The target was a STAS/SEC14 domain-containing protein from Hymenobacteraceae, and its site was a patch of loops and adjoining helices, covered by a 71-residue, two-helix minibinder.

Target sequence: MLQELTNAFGKVYLTIEYDSSNKWVYNNWIGYQTQPGIKAGADACLVHLQTNACAYLLNDNREVVGPWDHAVEWIVMDWAPRALAQGLTHFANVVSPESMAALSAQAMHLGLGGRLVMRMFGNIDDAKAWLRAEQQAASSSLAANRHAGNESNATPQQLANK

Starting binder: SEDEELEEELEEEIYELMRELDELEEQQIADMDDPELKEEQEEIAEAFEATEKEIARIHERLAKVQKRMRQ

In silico complex, binder last:
Amino acid sequence: MLQELTNAFGKVYLTIEYDSSNKWVYNNWIGYQTQPGIKAGADACLVHLQTNACAYLLNDNREVVGPWDHAVEWIVMDWAPRALAQGLTHFANVVSPESMAALSAQAMHLGLGGRLVMRMFGNIDDAKAWLRAEQQAASSSLAANRHAGNESNATPQQLANK
Amino acid sequence: SEDEELEEELEEEIYELMRELDELEEQQIADMDDPELKEEQEEIAEAFEATEKEIARIHERLAKVQKRMRQ
């Protein structure tokens, strides 16, 4: 179900929807982004991720105007640990190239230091393709890990005998 | 360079104005349910819009500087 968030001045600044066909949460951020708005919107996003047991976020900044660097510390230090703890693994960020919002997204990526699998994209089709590929790789890796897990159990026991 | 220094100055101005947007929205949230503060709420909304417009003007200048630096 689509959720619209409005700022204190009545402007829609974020929409959130779970895409059940592709199994990711889609955020569309619109206009100037304030700290109160970012905090409320990011927390609403966590509710959608949790409700749908979803590990994949498609975060669209193409309509963002201006920077949001001043919220990056909160995102890195407060929001991201909570998102990781509940199971978020993949974060695709779509930006307009050369925008200040893209610079803010880059600062966020640097601040997270690889704790999340994150990538920036200049268009939404590439971001979607990446998320689909990662979902498919995770399914294949899970199957391979089941076989490798059996070998790992044997391998530690074998190392103990050898 | 002169353009690198100007870019930094314009970015700093934008960040300062973005902090003003934060503060104005925080004030509006604090006042939101009090009808005795309606005139103050209108003044805050006007200041927010004016600040947005100022950011837009500075952003246009920044874009010109950045385009010049890429050439």
């Amino acid at each position: 179900m689509l959720q619209e968030l409005t700022n204190a001045f009545g402007k829609v600044y974020l929409t959130i929807e779970y895409d059940s066909s592709n199994k990711w949460v889609y955020n569309n951020w619109i206009g100037y982004q304030t700290q109160p708005g970012i905090k409320a919107g990011a927390d609403a996003c966590l509710v959608h991720l949790q409700t749908n047991a979803c590990a994949y976020l498609l975060n669209d900044n193409r309509e963002v105007v201006g920077p949001w660097d001043h919220a990056v510390e909160w995102i890195v230090m407060d929001w991201a640990p909570r998102a990781l703890a509940q199971g978020l693994t993949h974060f695709a960020n779509v930006v307009s190239p050369e925008s200040m919002a893209a610079l803010s997204a880059q600062a966020m990526h640097l601040g997270l230091g690889g704790r999340l699998v994150m990538r920036m994209f200049g268009n939404i089709d590439d971001a979607k393709a990446w998320l689909r590929a990662e979902q498919q790789a995770a399914s294949s890796s899970l199957a391979a890990n089941r076989h490798a897990g059996n070998e790992s159990n044997a391998t530690p026991q074998q190392l103990a005998n050898k | 360079s002169e353009d690198e220094e100007l870019e930094e100055e314009l970015e700093e101005e934008i960040y300062e104005l973005m902090r003003e947007l934060d503060e104005l929205e925080e004030q509006q949230i604090a006042d939101m349910d009090d009808p005795e503060l309606k005139e103050e709420q209108e003044e805050i909304a006007e200041a927010f819009e004016a600040t947005e417009k100022e950011i837009a003007r500075i952003h246009e200048r920044l874009a010109k500087v950045q385009k010049r630096m890429r050439q």

Target A8, F9 and T34 to P36 formed one end of the site, Y32 and P67 the middle, and D69, E98 and M100 the other end. All structures and changes in binding described here were computed, and none was checked by experiment. Each mutant was compared with the parent sequence, the best design up to that point.

## Mutant 1

Y15M with L24G was predicted to impair binding. On the binder's first helix, Y15 had rested against target P67, D69 and M100 and hydrogen-bonded to D69. Methionine lost that bond and the M100 contact. Position 24 only grazed target F9 either way, though glycine may have destabilized the helix.

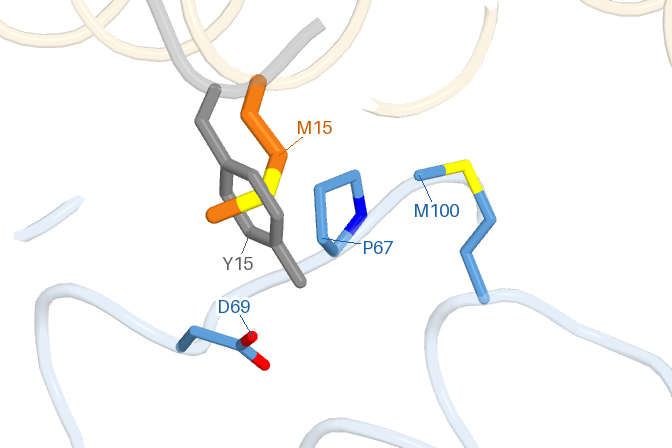
Y15M beside target P67, D69 and M100, with the old side chain gray, the new one orange and target residues blue. In every panel, a dashed line is a polar contact in that particular model; the text counts only contacts that most of the models share.

## Mutant 2

Together, E11F, E25I and E52F were predicted to impair binding severely. No reliable complex emerged. Binder E25 had hydrogen-bonded to target T34 and the A8 backbone, while E52 had formed a salt bridge with target K11. Hydrophobic side chains could supply neither kind of interaction.

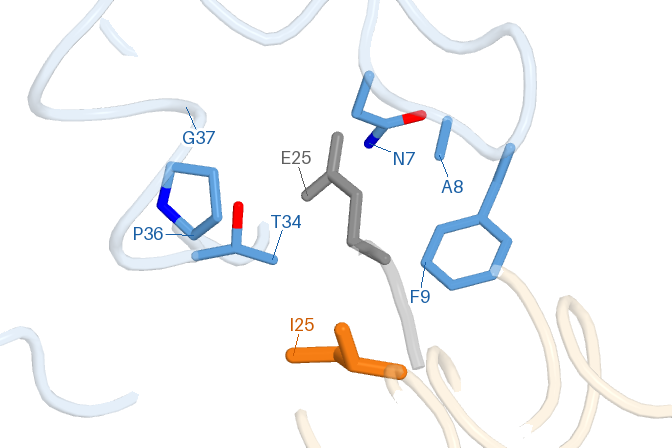
E25I among target A8, F9, T34 and P36.

## Mutant 3

The swaps E11I, M18R and E25H greatly impaired predicted binding. The binder's placement became uncertain. Besides removing the E25 carboxylate, they put a charge where binder M18 had lain against target Y32 and P67, probably a poor setting for arginine.

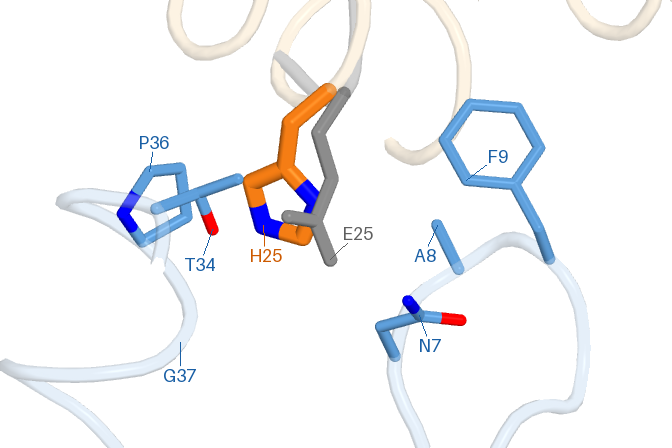
E25H laid onto the parent's pose, near target A8, F9 and T34.

## Mutant 4

A large impairment was predicted for E25V, E26Y and M32L. Binder V25 lost glutamate's hydrogen bonds and only brushed target T34 and P36. Y26 scarcely reached target P36, where E26 had packed, and L32 let go of target A8. This whole end of the interface had loosened.

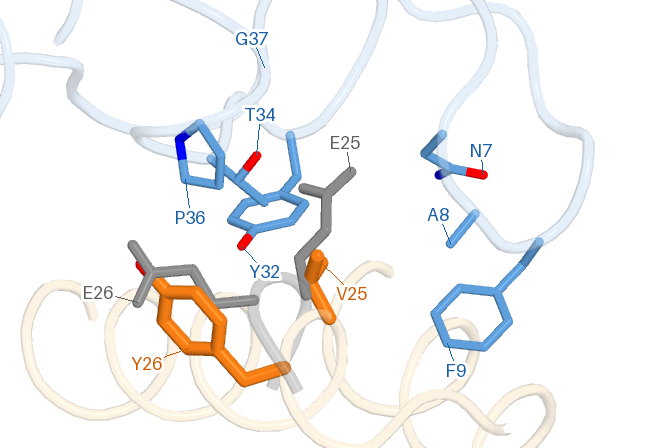
E25V and E26Y with target A8, F9, T34 and P36.

## Mutant 5

E52Q and A56D, both on the second helix, were predicted to improve binding and entered the parent sequence. Q52 gave up the salt bridge to target K11 but kept its packing and backbone hydrogen bond with target Y32. D56 hydrogen-bonded to that tyrosine, which alanine had hardly reached. The new bond may have outweighed the lost bridge, although neither swap was tested alone.

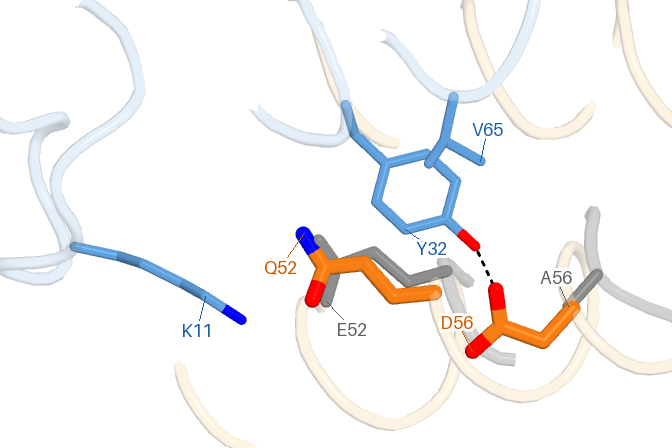
E52Q and A56D beside target K11, Y32 and V65.

## Mutant 6

Combining D22T, Q52F and D56Y was predicted to impair binding sharply. T22 kept aspartate's hydrogen bond to the target Q35 backbone but lost its packing against T34 and Q35, and binder F48 also left target T34. Both new aromatics still contacted target Y32, Y56 through a backbone hydrogen bond. A new salt bridge from binder E49 to target K11 apparently could not compensate.

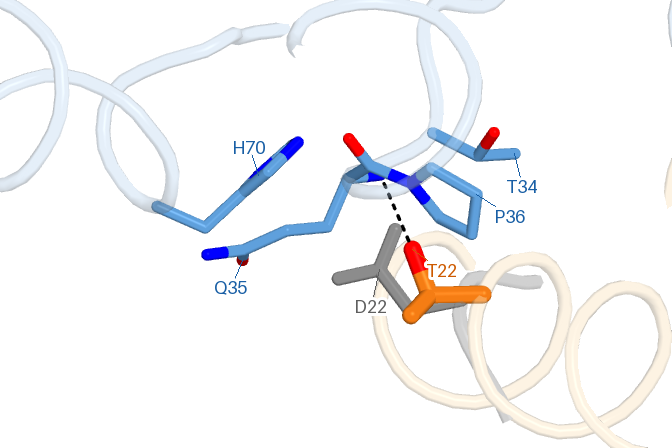
D22T near target T34, Q35, P36 and H70.

## Mutant 7

R19L, E26V and F48I heavily impaired modelled binding, leaving no dependable structure. Binder R19 had lacked a steady partner, but E26 had leaned on target P36, and F48 on target F9 and T34. Isoleucine may have been too short to replace that ring.

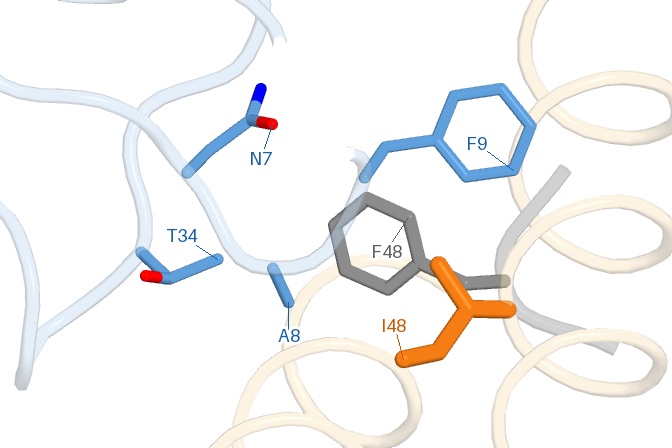
F48I with target N7, A8, F9 and T34.

## Mutant 8

For L21S, D22S and I44V, the prediction was severely impaired binding. The complex could not be placed reliably. All three swaps shortened contacting side chains: L21 had met target Y32, D22 target T34 and Q35, and I44 target F9. The combined loss of packing was a plausible cause.

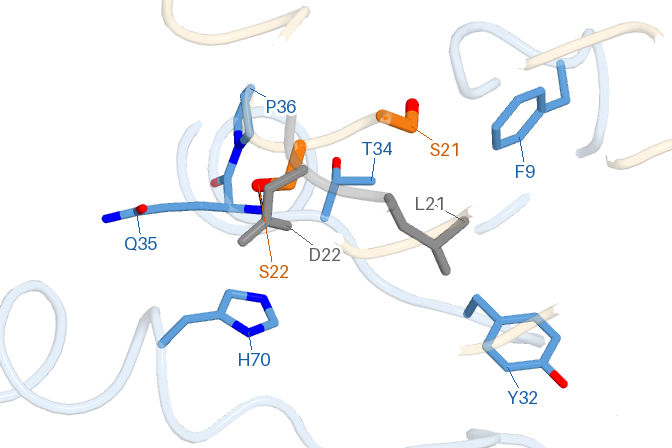
D22S and L21S near target Y32, T34, Q35 and H70.

## Mutant 9

M32F, I44W and D56G were predicted to impair binding greatly, and no clear arrangement was found. Glycine removed the side chain that had hydrogen-bonded to target Y32. The aromatics may also have crowded target A8 and F9, where binder M32 and I44 had fitted.

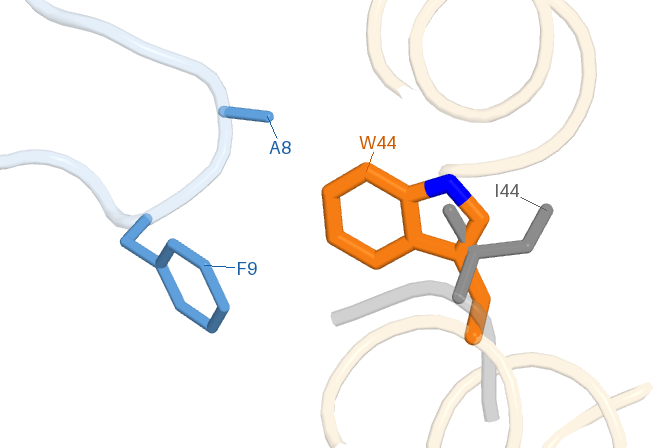
I44W beside target A8 and F9.

## Mutant 10

With E7K, Y15R and M18F, binding was predicted to improve, and all three were carried forward. R15 replaced tyrosine's hydrogen bond to target D69 with a salt bridge, keeping contact with target M100 but not P67. F18 retained methionine's packing against target Y32 and P67 and added G66, whose exposed backbone plausibly suited a flat ring. Position 7 made no lasting contact before or after, while binder Q66 gained a hydrogen bond to the target E98 backbone.

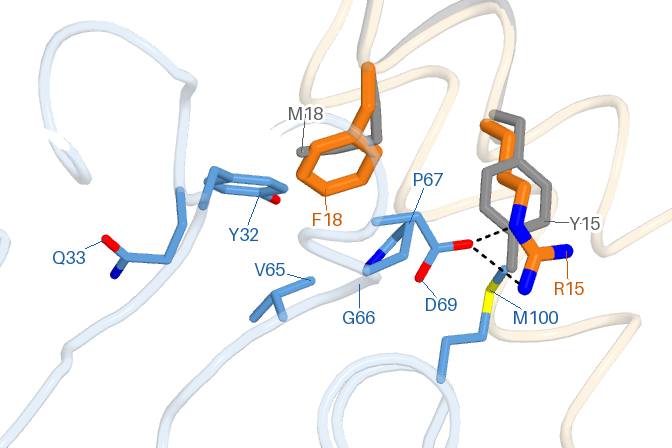
M18F and Y15R with target Y32, G66, P67, D69 and M100.

## Mutant 11

E25D with P35E was predicted to impair binding strongly. Aspartate still hydrogen-bonded to target T34 but lost the A8 backbone bond and the packing against A8, F9 and P36. Binder I29, M32 and F48 also shed contacts. Since position 35, in the binder's loop, had no steady partner, the shorter reach at 25 seemed the likelier cause, though losing proline could have altered the loop.

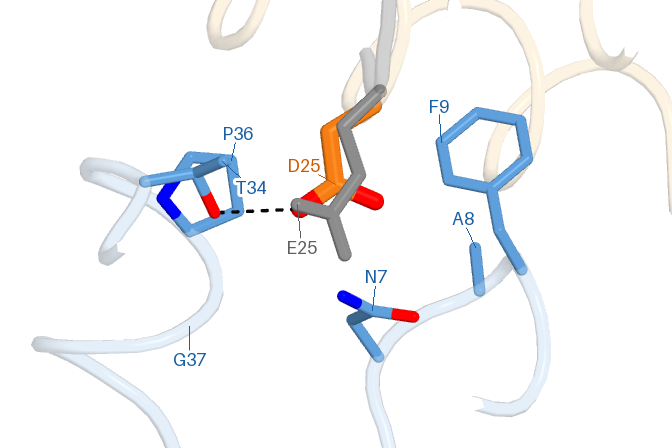
E25D among target A8, F9, T34 and P36.

## Mutant 12

E11Q, A50G and H59L improved predicted binding and joined the parent sequence. Q11 lay against target M100 as glutamate had, and position 50 stayed off the interface. L59 lightly brushed target V65, G66 and M100, where histidine had made no steady contact. Lower polarity near target M100 may have helped, but the contacts explained little.

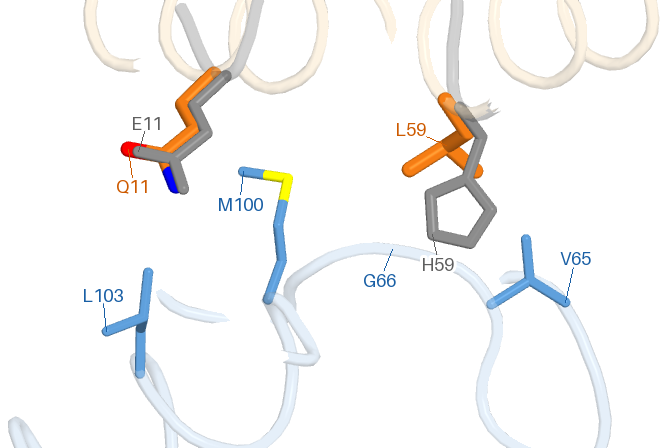
E11Q and H59L near target V65, G66, M100 and L103.

## Mutant 13

A severe impairment was computed for R15K, A45Y and F48I, with no trustworthy complex. Lysine preserved the charge that had paired with target D69, though not arginine's geometry. Binder A45 and F48 had both met target F9, so enlarging one and shrinking the other may have spoiled that fit.

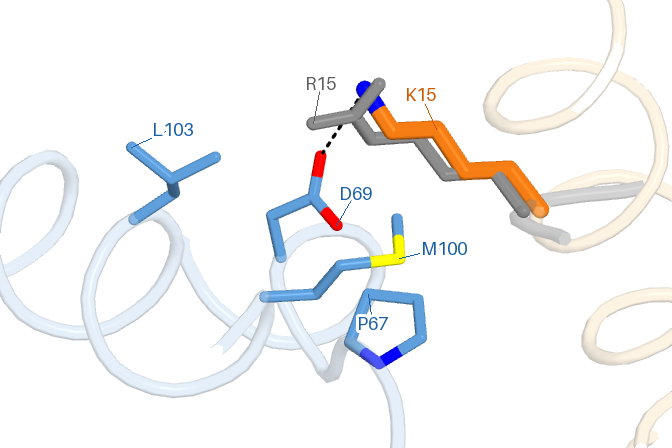
R15K beside target P67, D69, M100 and L103.

## Mutant 14

I14K, Q28N and I55M were predicted to impair binding drastically, and the docking was unresolved. Lysine brought a charge to where I14 had covered nonpolar target P67 and M100, a likely penalty. The other swaps altered side chains that had touched target A8 and F9 (Q28) and Y32 (I55).

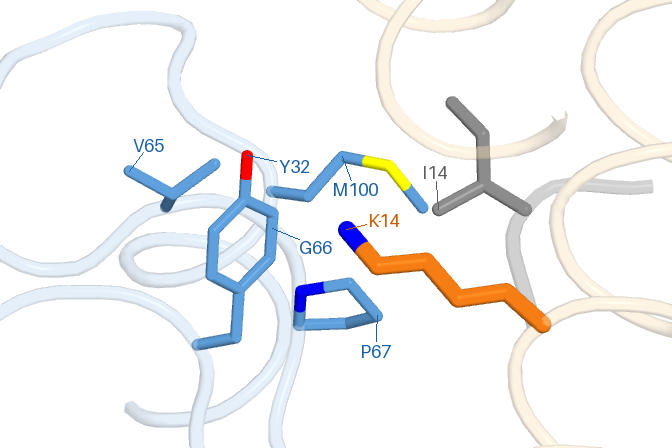
I14K laid onto the parent's pose, near target P67 and M100.

## Mutant 15

The pair I14Y and D22P greatly impaired predicted binding. No convincing complex formed in the calculation. Proline removed the side chain that had hydrogen-bonded to target H70 and the Q35 backbone, and probably distorted the first helix. Tyrosine may have been too bulky beside target P67 and M100.

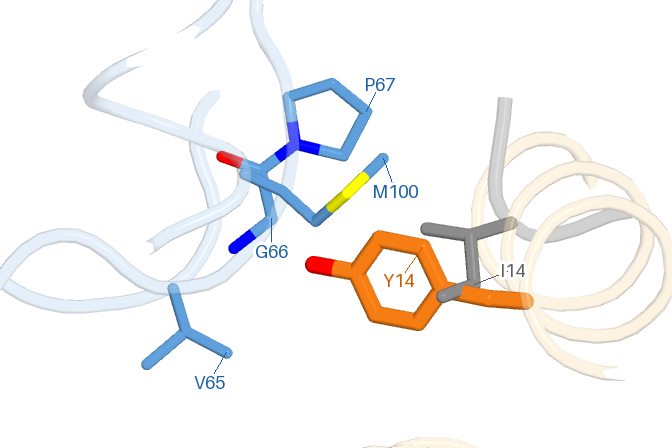
I14Y with target V65, G66, P67 and M100.

## Mutant 16

Binding was predicted to be badly impaired by E25R, Q52M and L59N. With the binder's position uncertain, the cause could only be inferred. Arginine reversed the charge that had faced target A8 and T34, making it a stronger suspect than the swaps beside target Y32 and V65.

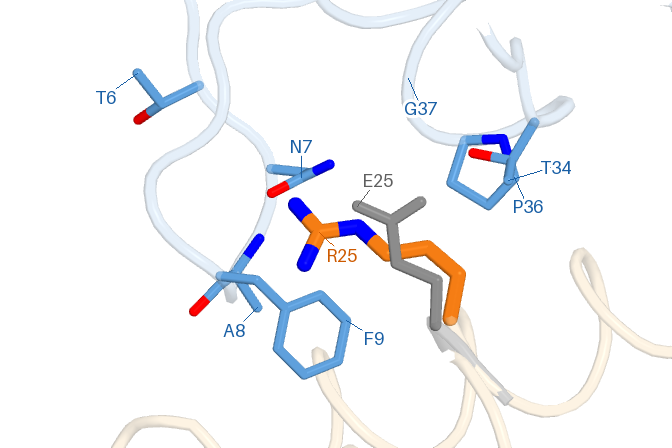
E25R among target N7, A8, F9 and T34.

## Mutant 17

F18Y, I29V and L59E were predicted to impair binding by a wide margin. Y18 kept the ring's packing and hydrogen-bonded to the target V65 backbone, while E59 bonded to the target G66 backbone. However, V29 lost target P36, L21 lost target Y32, and E25 lost target A8. The new bonds may not have repaid those losses and the cost of stripping water from polar groups.

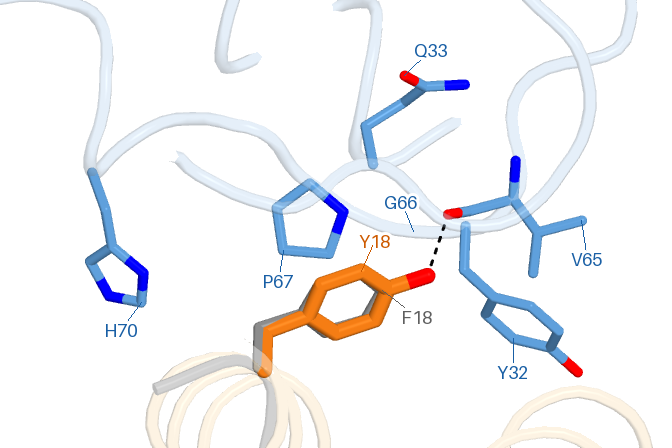
F18Y beside target Y32, V65, G66, P67 and H70.

## Mutant 18

Q28F, I44H and D56R impaired computed binding. F28 still met target A8 and F9, and R56 still hydrogen-bonded to target Y32. H44, however, lost isoleucine's contact with target F9, perhaps the main cost. Elsewhere, binder I29 replaced M32 against target A8, and F18 slipped off target Q33.

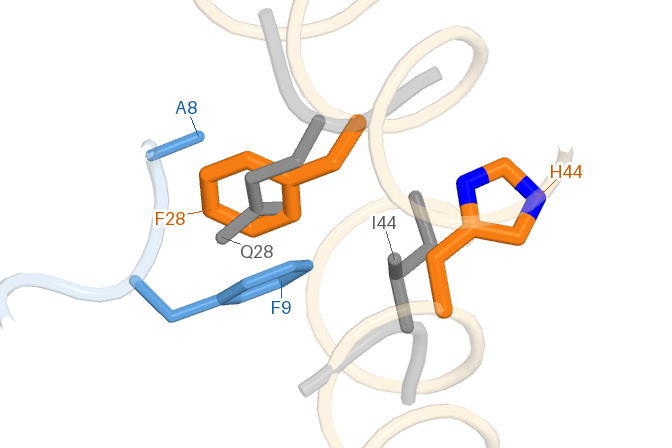
Q28F and I44H with target A8 and F9.

## The design and its interface

Mutant 12 was the best design overall, with predicted binding far better than at the start. It carried E7K, E11Q, Y15R, M18F, A50G, E52Q, A56D and H59L.

Final binder: SEDEELKEELQEEIRELFRELDELEEQQIADMDDPELKEEQEEIAEAFEGTQKEIDRILERLAKVQKRMRQ

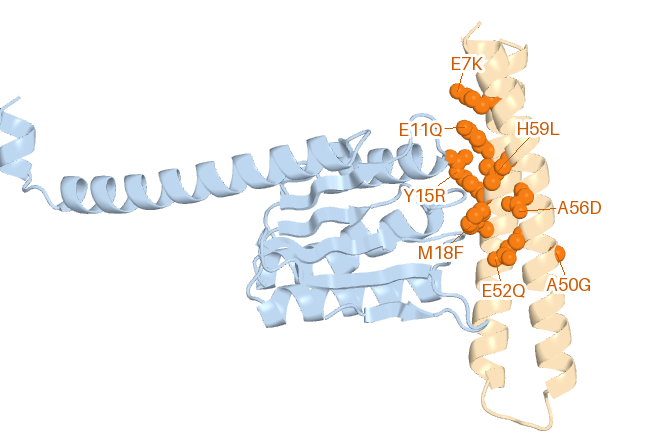
The final complex, with the target pale blue, the binder pale orange and side chains that differ from the start as orange spheres.

The predictions favored glutamate at binder position 25, long enough to bridge target T34 and the A8 backbone. Every mutant that replaced it fared far worse, even with aspartate, though each carried other swaps. Nearby, they favored keeping D22 against target Q35, I29 against target P36, and nonpolar I44, A45 and F48 around target F9.

In the middle, the preferred binder surrounded target Y32 with hydrophobic F18, L21 and I55, neutral Q52 and hydrogen-bonding D56. At the other end, it set aliphatic I14 and L62 against target M100, and paired R15 and R70 with target D69 and E98. Because the gains came in groups, no single swap could claim them.

The predictions argued against charge at binder positions 14 and 18, proline within the first helix, resizing the side chains around target F9, and adding hydrogen bonds at the expense of existing packing.